# Side-chain replacements in a minibinder against a lipase chaperone

The target is a lipase chaperone from Burkholderiaceae, possibly a single domain of it.

Target sequence: MAVTENHELIVNSALLDLINFFLLGQQDGDRADQLKAYLKANLPSPANSEAVRIVGRYQAYMKAHDDLLAAQNLGDATDASTVDIDRIAIWRQQRDRLRQSMLGAQVVQAWYQNDDAQLDQVIGEWRQRAEDDQASSSSAPESRYPVPHWLDKRDEEHHRRYMLEVLEKAVTSYDRLGREGRQRAE

Its site is broad and mostly helical. One hydrophobic region includes Ile88, Trp91, Leu119 and Trp126, another runs from Met163 to Tyr174, and charged residues such as Asp17, Arg95 and Asp115 also face the binder.

The binder has 67 residues and three helices. Starting sequence: SLSISDVIIKLMILSDRVESENPKKIFEEVRKLKKEKFSKDNKEIVLKLAKIVEQKLYREAKKIINQ

Folding the sequences together gives this model.
Amino acid sequence: MAVTENHELIVNSALLDLINFFLLGQQDGDRADQLKAYLKANLPSPANSEAVRIVGRYQAYMKAHDDLLAAQNLGDATDASTVDIDRIAIWRQQRDRLRQSMLGAQVVQAWYQNDDAQLDQVIGEWRQRAEDDQASSSSAPESRYPVPHWLDKRDEEHHRRYMLEVLEKAVTSYDRLGREGRQRAE
Amino acid sequence: SLSISDVIIKLMILSDRVESENPKKIFEEVRKLKKEKFSKDNKEIVLKLAKIVEQKLYREAKKIINQ
């Protein structure tokens, strides 16, 4: 976590990384309280108050994001139906507005800019194929992206086991650091 | 029995939730979606989206482990 020489919070991805660190695997108040206690114990004023405020706005954003998905019938998809390209675009536009209003442009730029670009590229490719299928039967050129090794059937089980091992270590680290944060805040 | 649109939407939702959900739960949901049967062209898009979600999970988990 970075601060200026005046102890003001520098807003970058480090705060989002810390949020992921504390909230991963548990989304509710106990983990958020641990994070807020950690921020109060480890940042000078005024950065600590600013960071705690951003965490609170992020929690509100997560709730509003869930409400947006429920309103679009994109929640827990037991009632999954075919969703067209227009519903995807509308949902993303509404989500982007929500991010701007609740998190602000500085936070949104710092946290989401690169990941959204990758998804937009893949969605654009999918949209183009759907349009090509409706208009004509032309063959799309084969993608030139190299196939990752975890798409190889021979390596798929190894990839799965490795990923689960990594993710278990991350969850264990979350639980340890959350306890350390509570102890410091007491 | 999921449509291609359903799978794409679910993968996009999972991508948005990497930072706030149990990473093992997200990985298992991605794995289930990767098993859905589609044409070659639709399967390719599903695998590309799944790769983006898995790489994001890996990046975030490694940051936590290495701190």

Each mutant is compared with the incumbent, the best design so far. All structures and outcomes here come from computation, not measurement.

## 1. Lys51 to Glu

Binder Lys51, in helix 3, makes no lasting target contact. With Glu here, the binder is predicted to bind just as before. Glu51 finds no steady partner either, which probably explains why charge reversal is tolerated. Lys51 stays.

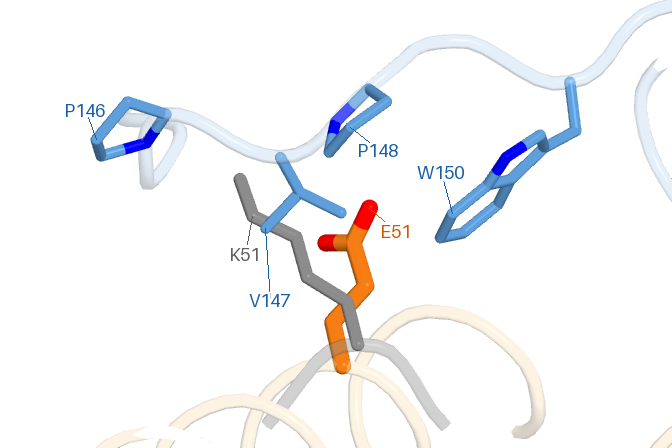
Lys51 to Glu near target Pro146, Val147, Pro148 and Trp150, with the old side chain gray, the new one orange and target residues blue. These views use one predicted model apiece and draw its polar contacts as dashes; only those that persist from model to model count as bonds in the text.

## 2. Glu60 to Arg

Binder Glu60, in helix 3, lies near another negative charge, target Asp17. Judged against the incumbent, Arg confers improved predicted binding. Arg60 rests against target Tyr174 and hydrogen-bonds to it, so the gain plausibly combines a new contact with relief from repulsion. This mutant becomes the incumbent.

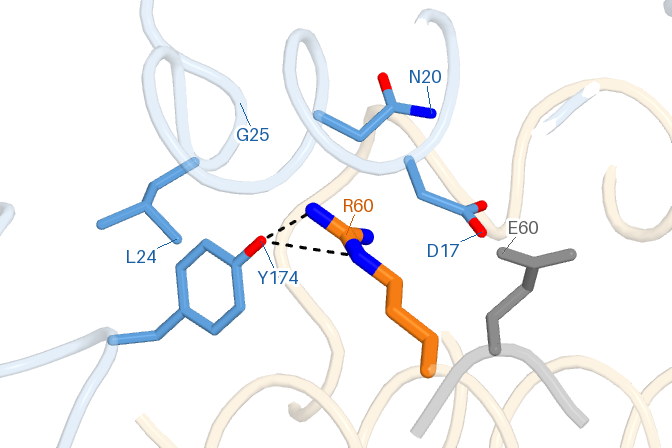
Glu60 to Arg, with target Asp17, Asn20 and Tyr174.

## 3. Glu19 to Pro

Binder Glu19, in the loop after helix 1, only grazes target Asn20. Were the binder to take on Pro, the expected result would be a large loss of binding. The mutant cannot be placed reliably on the target. So faint a contact hardly explains this; proline's ring may instead distort the loop. Glu19 stays.

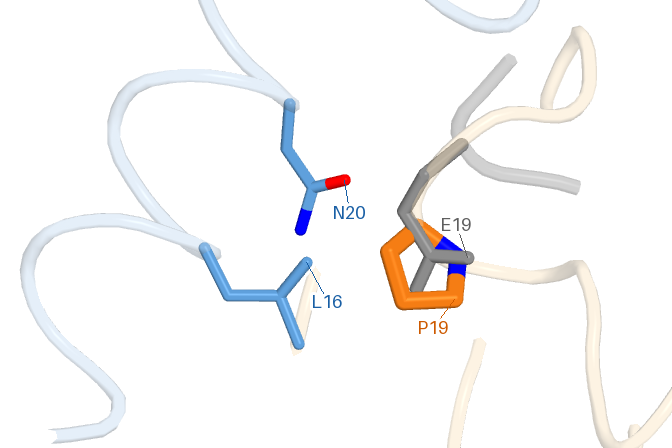
Glu19 to Pro, with target Leu16 and Asn20.

## 4. Pro23 to Asp

Binder Pro23, in helix 2, sits against target Val171 and Tyr174. The prediction for Asp is strongly unfavorable, and no dependable binding arrangement emerges. A carboxylate is probably costly against this nonpolar surface, and proline's rigidity may also be missed. Pro23 stays.

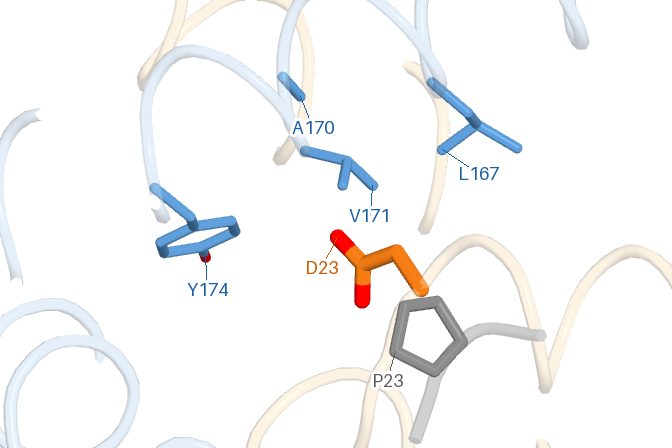
Pro23 to Asp, with target Leu167, Val171 and Tyr174.

## 5. Leu57 to Gly

Binder Leu57, in helix 3, touches target Leu167. The Gly variant keeps its predicted affinity. Gly57 has no steady contact, and contacts shift elsewhere, notably along binder helix 1. The leucine contact seems dispensable, but removing it brings no advantage, so the incumbent stands.

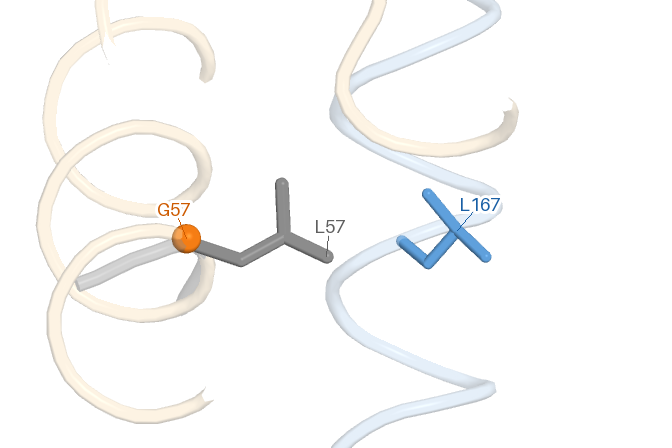
Leu57 to Gly, with target Leu167.

## 6. Lys24 to Ile

Binder Lys24, in helix 2, leans on target Val171. Ile is modeled in its place, and it appears to enhance binding. Ile24 packs against target Leu167 and Glu168, while binder Glu54 gains a hydrogen bond to target His159. A branched hydrocarbon likely suits this largely nonpolar helix face better than a flexible, charged chain. Ile24 joins Arg60 in the incumbent.

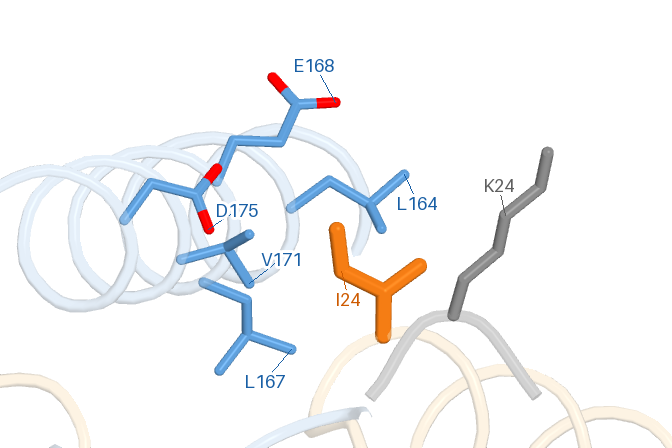
Lys24 to Ile, with target Leu167, Glu168 and Val171.

## 7. Ser20 to Val

Ser20, in the binder's loop, brushes several target residues, including Gly25 and Met62. With Val, the binder is expected to bind much as before. Val20 meets target Met62 and His65, but binder Ser5 and Asp6 lose polar contacts, perhaps offsetting the new packing. Ser20 stays.

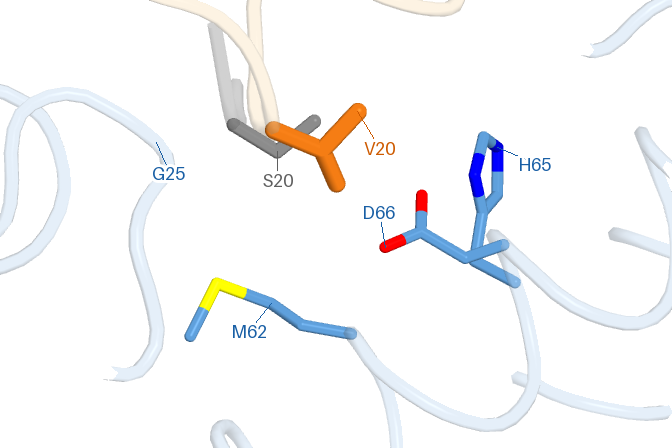
Ser20 to Val near target Met62 and His65, with the old binder laid onto the new pose.

## 8. Ile52 to Leu

Binder Ile52, in helix 3, contacts target Gln118 and Leu119. Judged against the incumbent, Leu confers no appreciable change in computed binding. It keeps both partners, suggesting that either branching pattern fits. Ile52 stays.

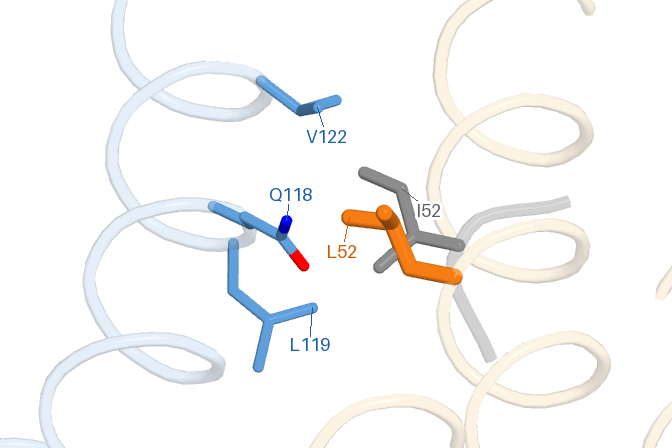
Ile52 to Leu, with target Gln118, Leu119 and Val122.

## 9. Pro23 to Val

Binder Pro23 now nestles against target Leu24, Leu167 and Val171. Were Val to replace it, the predicted result would be a severe loss of binding. No trustworthy pose is found. Since nonpolar Val fares badly just as Asp does, charge cannot be the whole explanation; proline's shape or backbone constraint probably matters. Pro23 stays.

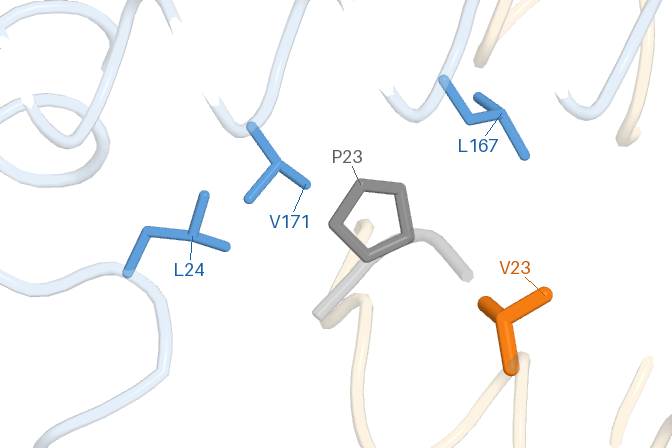
Pro23 to Val near target Leu24, Leu167 and Val171, with the mutant laid onto the incumbent's pose.

## 10. Ile4 to Val

Binder Ile4, in helix 1, touches Val83 in a target loop. The prediction for Val is essentially no effect. Val4 lies along target Ser81, Thr82 and Val83 and forms a backbone hydrogen bond with target Ala80. Added contacts need not improve predicted binding, and Ile4 stays.

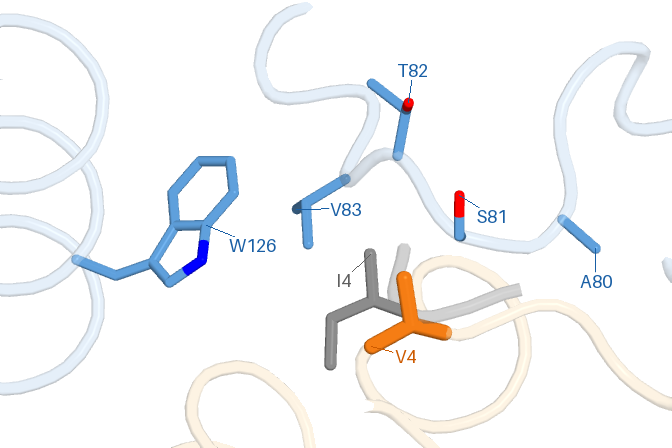
Ile4 to Val, with target Ala80, Ser81, Thr82 and Val83.

## 11. Ile9 to Leu

Binder Ile9, in helix 1, rests on target Arg87 and Ile88. The Leu variant retains its modeled affinity. Leu9 contacts target Ile88 and Trp91, apparently trading one patch of packing for a comparable one. Ile9 stays.

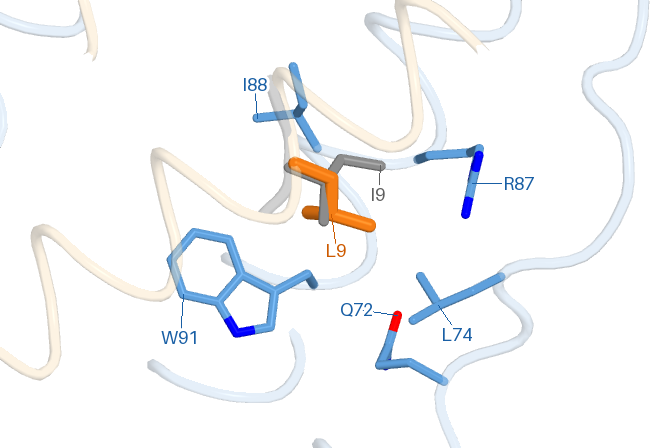
Ile9 to Leu, with target Arg87, Ile88 and Trp91.

## 12. Lys62 to Arg

Binder Lys62, in helix 3, scarcely reaches target Val166. When Arg is modeled here, it appears to leave binding unaffected. The contact remains marginal and the charge is conserved, so the target presumably sees little difference. Lys62 stays.

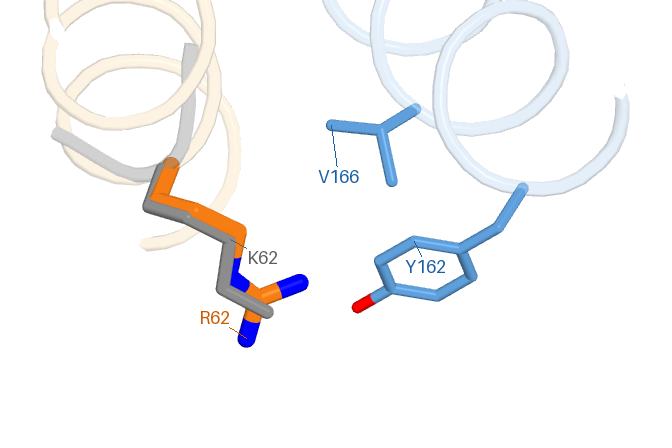
Lys62 to Arg, with target Tyr162 and Val166.

## 13. Met12 to Thr

Binder Met12, in helix 1, spans target Ile88, Trp91 and Arg92. With Thr, the binder is predicted to bind about as well. The shorter residue keeps only Trp91, though a new contact between binder Ile13 and target Leu74 may compensate. Met12 stays.

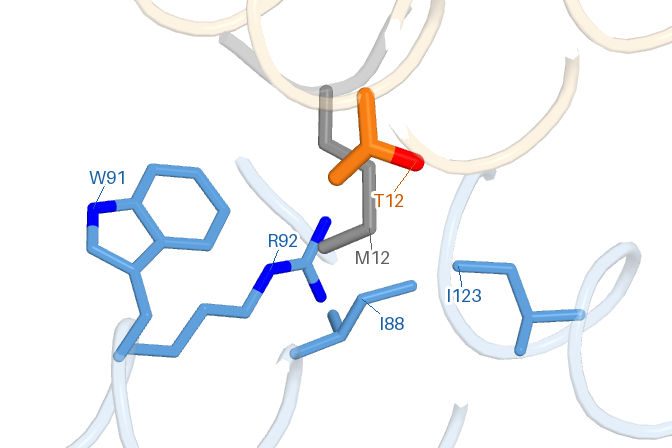
Met12 to Thr, with target Ile88, Trp91 and Arg92.

## 14. Phe27 to Ile

Binder Phe27, in helix 2, lies across target Arg160, Met163, Leu164 and Leu167. Judged against the incumbent, Ile confers greatly diminished predicted binding. Ile27 holds no steady contact. Hydrophobicity alone seems insufficient here, probably because Ile lacks the ring's reach and breadth. Phe27 stays.

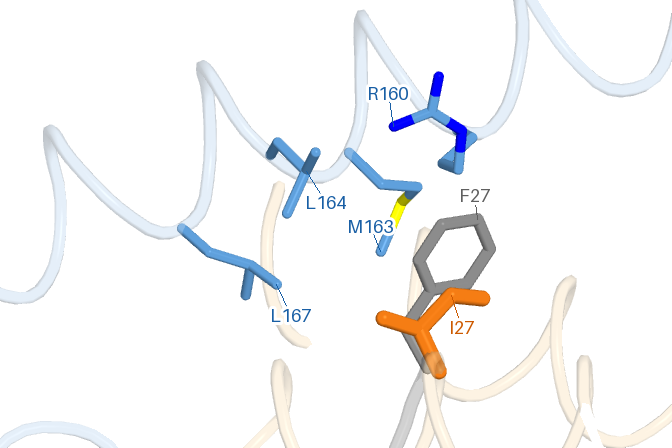
Phe27 to Ile, with target Arg160, Met163, Leu164 and Leu167.

## 15. Ser15 to Leu

Binder Ser15, in helix 1, just skims target Leu119. Were the binder to take on Leu, the expected result would be improved binding. Leu15 packs against target Asp115 and Leu119, and binder Met12 now reaches Leu119 too. The larger nonpolar side chain likely fills space that serine leaves open. This mutant becomes the incumbent.

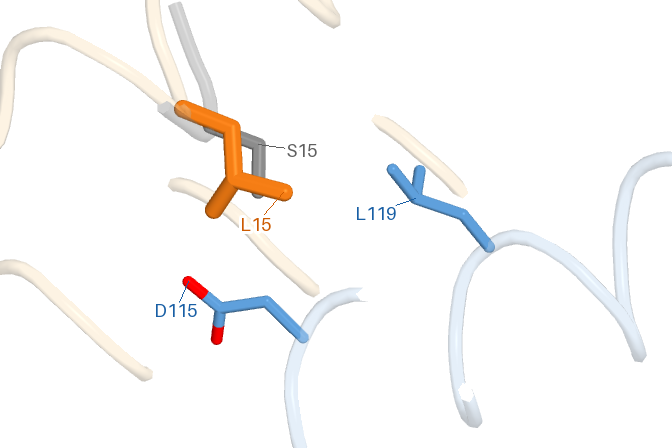
Ser15 to Leu, with target Asp115 and Leu119.

## What the target wants from a binder

The best design combines Ser15 to Leu, Lys24 to Ile and Glu60 to Arg. It is predicted to bind far better than the start, with a confidently modeled interface.

Final sequence: SLSISDVIIKLMILLDRVESENPIKIFEEVRKLKKEKFSKDNKEIVLKLAKIVEQKLYRRAKKIINQ

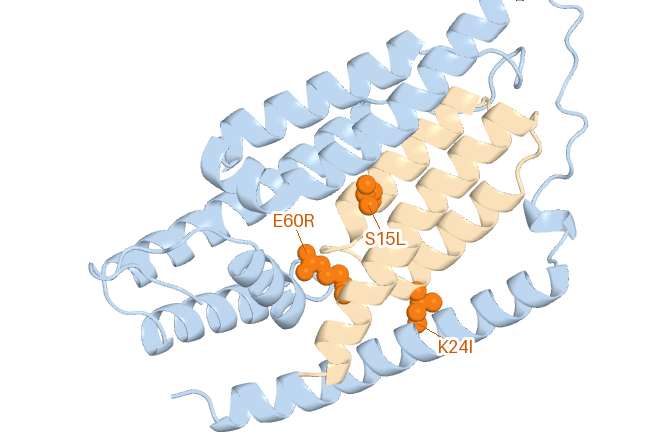
The final complex, with the target pale blue, the binder pale orange and side chains that differ from the start as orange spheres.

On binder helix 2, the predictions favor proline at 23, a branched hydrophobic residue at 24 and phenylalanine's ring at 27, all facing the target stretch from Arg160 to Val171. They also favor leucine at binder position 15, against target Leu119, and arginine at 60, which in the final model forms a salt bridge with target Asp17. Binder Asp16 pairs with target Arg95 and Arg99, although no mutant tests its importance.

The predictions argue against replacing binder Pro23, shrinking Phe27 to Ile, putting proline at 19 or leaving an acid at 60. Binder positions 4, 9, 12, 20, 51, 52, 57 and 62 each tolerate the one replacement tried, without predicted benefit.